How can a small protein cover an oily patch while also satisfying the acidic side chains around it? That is the problem at this site on a bacterial DNA polymerase, where alanine, valine and aromatic residues lie among carboxylates that are costly to strip of water. Every contact and outcome here is inferred from predicted structures, with nothing measured.

The target, possibly a single domain of the enzyme: MESINIDIESFSSVDLSKCGVYRYASSPDFDILLFGYSVDGGDVHVVDLCQGEEIPADIVAALSDDSVIKWSYNNNFERVSLSNYFGTWFEPGNWRCTMVWAAYLGLPRSLEDVGAVLGLEKQKLSEGKDLIRYFCVPCKPTKANGGRTRNLPGHDREKWERFKAYTGTADAVCIKLREGIRSGILSGG

The starting minibinder, 65 residues long: QNYGYKYNDYKLQIVIKLLVKMYKKKGFSPEETIERTIKSLQEAGLKYEDIKEKVVVKTKQIYGL

In silico complex, binder last:
């Protein structure tokens, strides 16, 4: 195992854009919902943490292994969030940010726009914004929803299956971006 | 789901620590944490005899027992 690409989906009642990732991930209600990964650019796996699936021990071991490179699109988000999830601090040394490489090559910053530039299926990526808002951000309590402030998979199973598919697609975009960057760099580009 | 990851003693202690801390944070009892940690390591291809005492010792340490 040389590298892992990682993409997570999470919930927090803390506003990420206002408070930053440290406070977001430190919230008592912080929860990682989906853990997407690919070993050495291989097949994408999505672990449904909400349904009691677990991250394989080999993958957990690799998160703290300095000989394994951890790739993600916004790497500081994954590193800080997973540090909170495991109750330990992951040092930044072998964590790499695919978004920084995209900026170096003059590509767009958003994952949706990078996917469009690379010719990937844009329909699944655009749907992701609505699914993130539904599962990852607090909802308003109403009489109709029994006063809940958070939507769970059981509240809409069809949306949940689409959200898992979105997570797998987002990981595939990050892998293709990294492969394109590595191929161009290695070939003298 | 075994990805061919190779464990030495140092790496095994780290992954045990990570799993035990995560299960404790989720609110599992020491007994449940031991059971789940051993199961996860067995699914990664490690033998019960090689991991049981290490998991029990680390779990007691982290739980303060």
């Amino acid at each position: 195992m040389e590298s892992i690409n990682i993409d997570i989906e999470s919930f927090s009642s803390v506003d990420l854009s206002k408070c930053g990732v440290y406070r977001y991930a430190s919230s008592p209600d912080f929860d990682i919902l989906l853990f997407g990964y690919s070993v050495d650019g291989g097949d994408v796996h999505v672990v449904d943490l909400c349904q009691g699936e677990e991250i394989p021990a080999d993958i957990v071991a690799a998160l703290s292994d300095d000989s394994v490179i951890k790739w993600s699109y916004n790497n500081n988000f994954e590193r800080v969030s997973l540090s909170n999830y495991f109750g330990t601090w992951f040092e930044p040394g072998n964590w790499r940010c695919t978004m920084v490489w995209a900026a170096y090559l003059g590509l767009p910053r958003s994952l949706e726009d990078v996917g469009a530039v690379l010719g990937l299926e844009k329909q699944k990526l655009s749907e992701g914004k609505d699914l993130i808002r539904y599962f990852c951000v607090p909802c308003k309590p109403t009489k109709a929803n029994g006063g809940r402030t958070r939507n769970l998979p059981g509240h809409d199973r069809e949306k949940w299956e689409r959200f898992k598919a979105y997570t797998g697609t987002a990981d595939a975009v990050c892998i293709k971006l990294r492969e394109g960057i590595r191929s161009g760099i290695l070939s003298g580009g | 789901q075994n990805y061919g990851y190779k464990y030495n003693d140092y790496k095994l202690q780290i992954v045990i620590k990570l799993l035990v801390k995560m299960y404790k944070k989720k609110g599992f009892s020491p007994e449940e944490t031991i059971e789940r940690t051993i199961k996860s390591l067995q699914e990664a291809g490690l033998k019960y005899e090689d991991i049981k005492e290490k998991v029990v010792v680390k779990t007691k340490q982290i739980y303060g027992l």

The binder lays its first helix across the target's V60, A61, Y85 and F86, while its N-terminal loop reaches the target's Y37, D58 and D65. Each trial edits the parent sequence, meaning the best binder so far, and is compared with it.

What does I14Y do in the first helix?

Prediction: It ranks worse. Binder I14 only grazes target S64, yet with tyrosine there the binder cannot be placed reliably. The larger ring may not fit this edge of the interface.

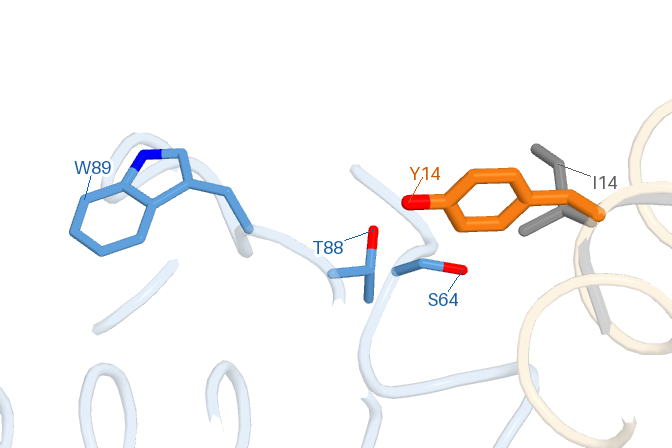
I14Y overlaid on the parent pose, with the old side chain gray, the new one orange, and target S64, T88 and W89 blue. Here and below, any dashes link polar atoms that lie close in one sampled model; the description keeps to bonds found in a majority of the models.

How does K11E/I14Q/M22N/K39S fare?

Prediction: This variant ranks worse, and its placement is uncertain. In the parent sequence, K11 forms a salt bridge with target D65, and M22 rests against target Y85 and F86. Charge reversal and a shorter, polar side chain could spoil those contacts, though neither edit is tested alone.

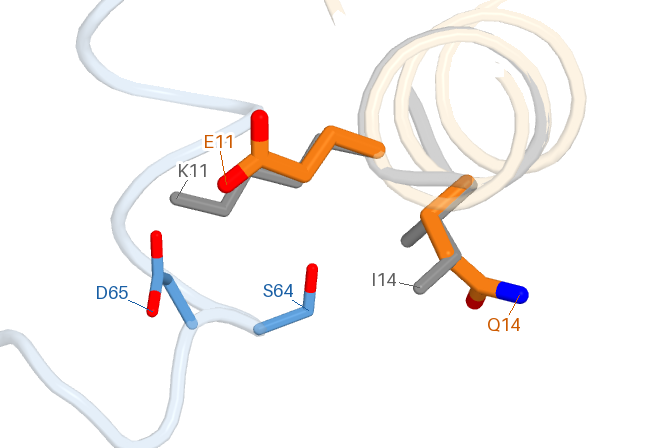
K11E and I14Q overlaid on the parent pose, near target S64 and D65.

What follows from V15E?

Prediction: The design ranks worse. Binder V15 sits against target V60 and A61, whereas the glutamate variant finds no convincing pose. Burying a charge against these nonpolar side chains is probably costly.

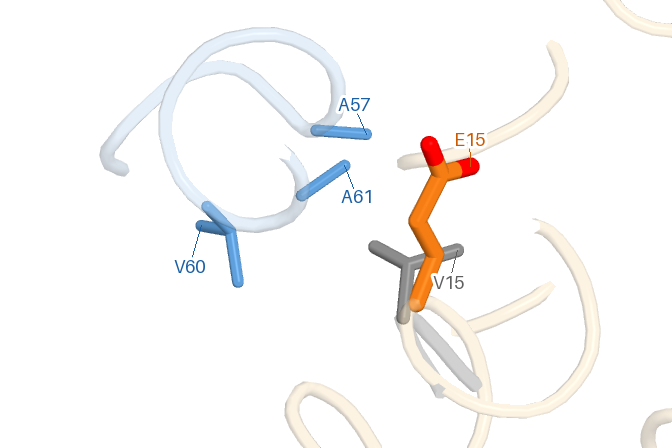
V15E overlaid on the parent pose, with target A57, V60 and A61.

Where does Y7K/I14Y/L18Y/S40V rank?

Prediction: Worse, with no dependable model of the complex. Binder Y7 normally hydrogen-bonds to target D58 and the backbone of A57 and D58, while binder L18 nestles among target V60, F86, T88 and F90. Lysine may replace the ring poorly and tyrosine may crowd the leucine's space, but I14Y is already unfavorable alone.

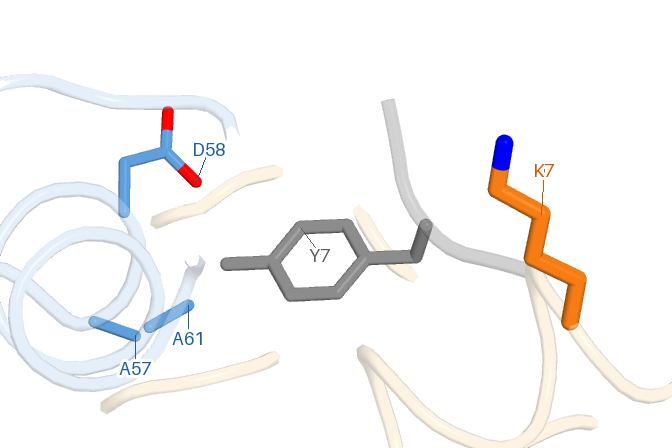
Y7K overlaid on the parent pose, beside target A57, D58 and A61.

What is the effect of Y5P/Y23F/S40Q/A44S?

Prediction: It ranks about the same and is not kept. Proline gives up binder Y5's packing and its hydrogen bond to target D65. Binder F23 still touches target E54 but lacks the hydroxyl that bonded to it. New contacts may compensate: binder Q40 hydrogen-bonds to the backbone of target I55, and binder K6 and K26 form salt bridges with target D58 and E54, respectively.

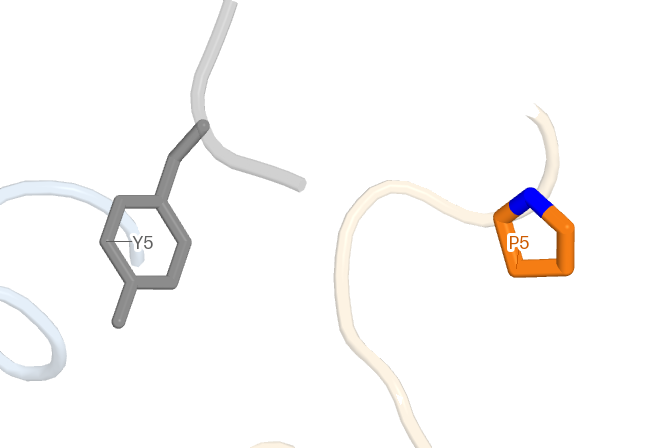
Y5P, with the earlier binder overlaid on the new pose.

What happens with K25E?

Prediction: The edit ranks worse and leaves the pose in doubt. Binder K25 only brushes target N84, Y85 and G87, so direct contacts explain little. A carboxylate might be repelled by nearby backbone carbonyls or by the generally acidic site.

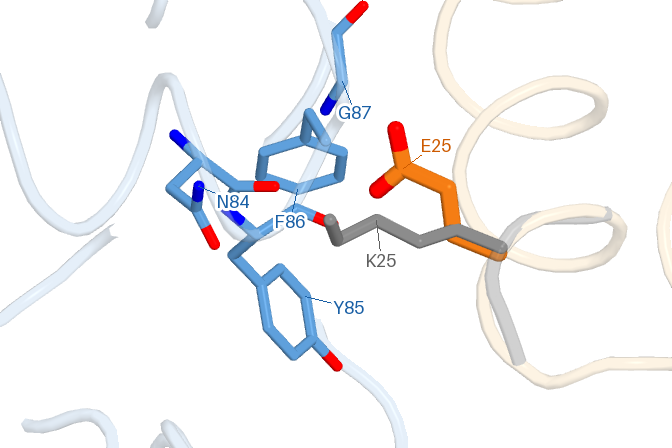
K25E overlaid on the parent pose, with target N84, Y85, F86 and G87.

How does L19W compare with the parent sequence?

Prediction: Tryptophan ranks worse. Binder L19 lies against target V60, and no trustworthy arrangement emerges after the edit. Both side chains are hydrophobic, which suggests a problem of size or shape.

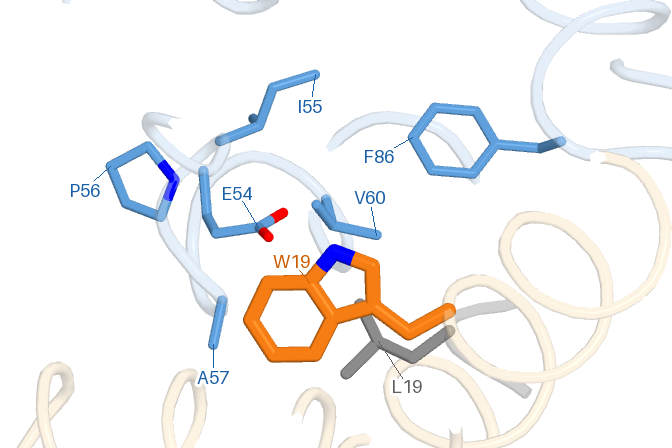
L19W among target E54, A57, V60 and F86.

What comes of K17W/L18Y/L19M/K26A?

Prediction: The combination ranks worse, without a settled pose. It alters both binder leucines that cover target V60 and removes binder K26, which lies along target Y85 and hydrogen-bonds to it. Any of these changes could contribute, as could the added bulk at binder position 17, which previously has no stable contact.

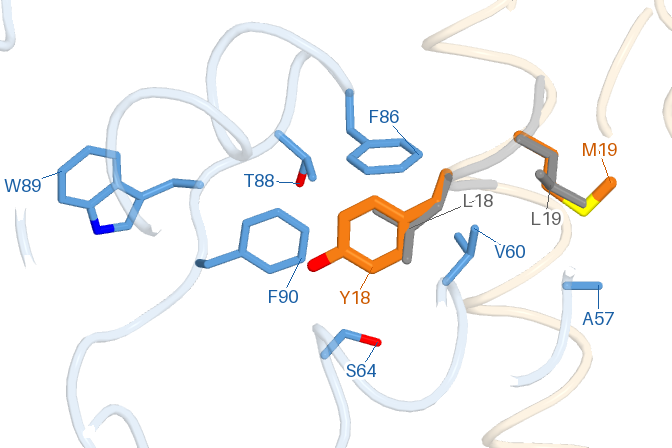
L18Y and L19M overlaid on the parent pose, near target V60, F86, T88 and F90.

How about K11A/V15L/M22K/L46F?

Prediction: It ranks worse, and its contacts cannot be assigned reliably. Alanine cannot keep binder K11's salt bridge to target D65, leucine adds bulk against target V60 and A61, and lysine brings a charge to target Y85 and F86. Each is a plausible cost, but the trial cannot separate them.

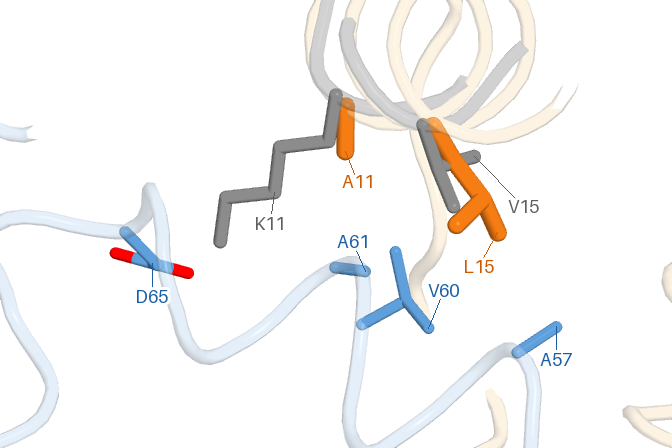
V15L and K11A overlaid on the parent pose, with target V60, A61 and D65.

What does Q61E do in the third helix?

Prediction: It ranks far better and becomes the parent sequence. Neither glutamine nor glutamate here touches the target consistently, and binder Y7 even loses its hydrogen bond to the backbone of target A57. The contacts do not explain the gain; an effect on the binder's own fold is one possibility.

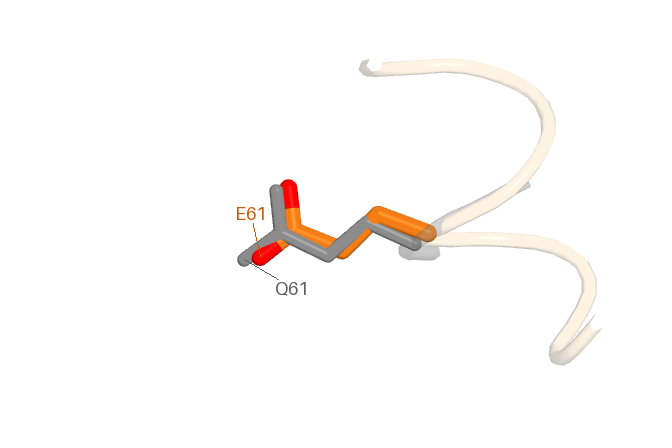
A close-up of Q61E on the binder.

How does Y5F fare in the N-terminal loop?

Prediction: It ranks far worse. Phenylalanine keeps the packing against target D58, A61 and D65 but cannot hydrogen-bond to D65. Binder Y7 also loses its hydrogen bond to target D58, while binder V15 and L18 lose contact with target V60 and F90, respectively. In this background, the hydroxyl may help position the wider interface.

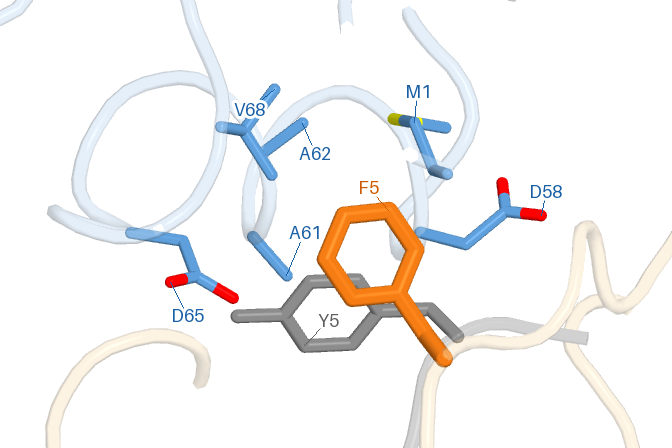
Y5F with target M1, D58, A61, A62 and D65.

What about Y7I?

Prediction: Isoleucine ranks far worse, leaving no clear binding arrangement. Binder Y7 covers target A61 and donates a hydrogen bond to target D58. A short, branched hydrocarbon has neither that reach nor a hydroxyl, which probably accounts for the drop.

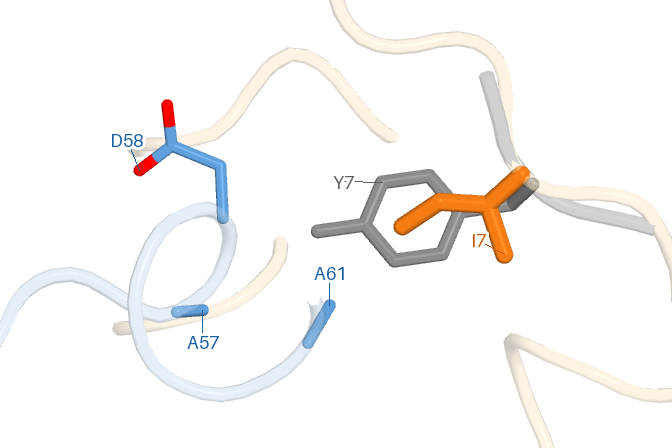
Y7I beside target A57, D58 and A61.

Where does Y3H/Y5F/S29T/V57I leave the design?

Prediction: It ranks better, and all four edits join the parent sequence. Like the tyrosine before it, binder H3 hydrogen-bonds to target Y37, packs against Y37, V39 and I59, and makes a backbone hydrogen bond with D58. It gives up target M1 and H45 but picks up P56. Binder G4 gains a backbone-to-backbone hydrogen bond with target M1, and binder F5 adds packing against target M1 and A62 while losing the hydrogen bond to D65.

Since Y5F alone ranks far worse, context matters. The smaller histidine may let the loop settle differently, although S29T and V57I, neither in steady contact with the target, could also contribute.

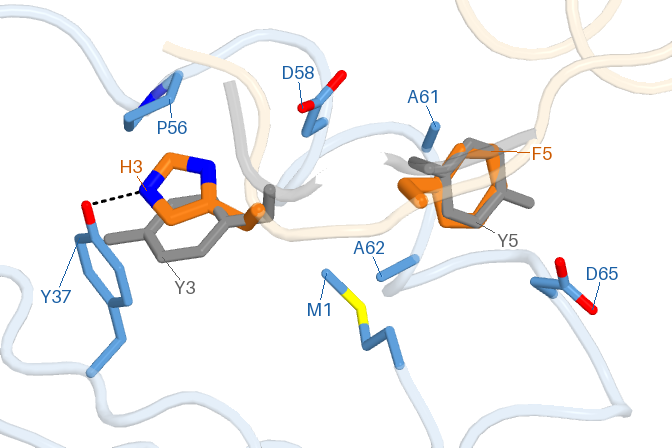
Y3H and Y5F with target M1, Y37, P56, D58 and D65.

What results from L18A/L19N/K26L/A44S?

Prediction: The variant ranks far worse and cannot be positioned with confidence. Alanine and asparagine remove much of the hydrocarbon covering target V60 and its aromatic neighbors, and leucine cannot reproduce binder K26's hydrogen bond to target Y85. These losses are likely causes, though none is isolated.

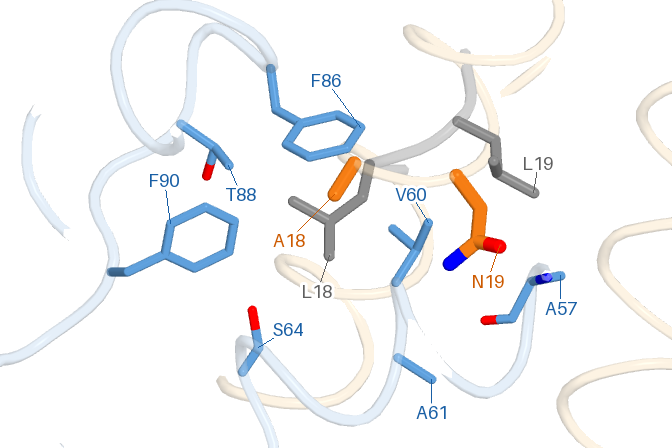
L18A and L19N facing target V60, F86, T88 and F90.

What does E43N do in the second helix?

Prediction: It ranks far worse. Neither side chain holds a contact with the target, yet binder H3 loses its packing against target V39 and I59, and binder F5 loses target M1. The effect seems indirect, and the contacts do not reveal how it reaches the loop.

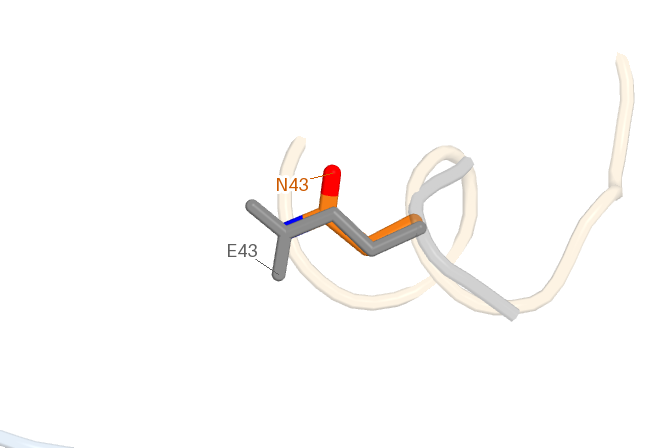
A close-up of E43N on the binder.

How does L19K/Y23L/K25R/A44S compare?

Prediction: This set ranks far worse, with an unresolved pose. Lysine puts a charge where binder L19 meets target V60, and leucine removes binder Y23's hydrogen bond to target E54. That bond is also lost in the unchanged-ranking variant containing Y23F, so the buried charge is a reasonable, unproven suspect.

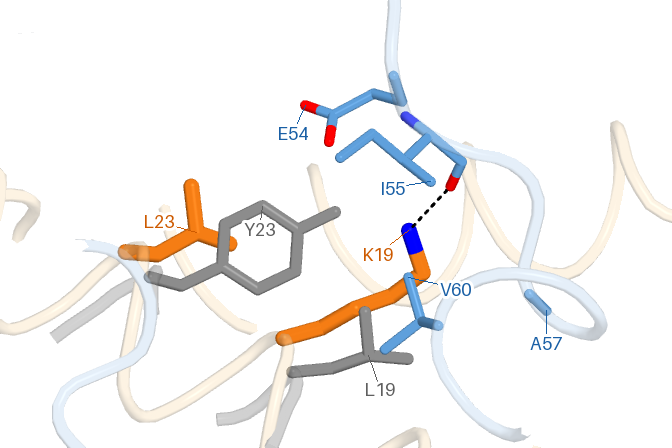
L19K and Y23L near target E54, I55, A57 and V60.

The best design overall carries Y3H/Y5F/S29T/V57I/Q61E. It ranks far better than the start, and its interface is predicted with confidence.

Its sequence: QNHGFKYNDYKLQIVIKLLVKMYKKKGFTPEETIERTIKSLQEAGLKYEDIKEKVVIKTKEIYGL

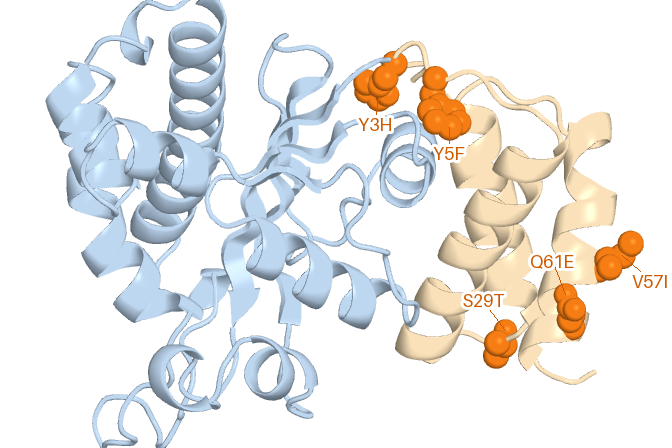
The whole final complex, with the target pale blue, the binder pale orange, and side chains that differ from the start as orange spheres.

The predictions favor a nonpolar center of moderately sized side chains: binder V15, L18 and L19 around target V60, and binder M22 against target Y85 and F86. Polar partners surround it. Binder K11 and R36 form salt bridges with target D65 and E54, while binder Y7, K21, Y23 and K26 hydrogen-bond to target D58, the G87 backbone, E54 and Y85, respectively. In the binder's loop, rings at positions 3 and 5 extend the packing, with F5 favored only alongside its companion edits.

The predictions argue against charge at binder position 15, large rings at 14 or 19, isoleucine in place of Y7, and combinations that shrink the central side chains or make them polar. Binder positions with little or no target contact also deserve care: lysine is favored over glutamate at 25, and glutamate over the amides tried at 43 and 61.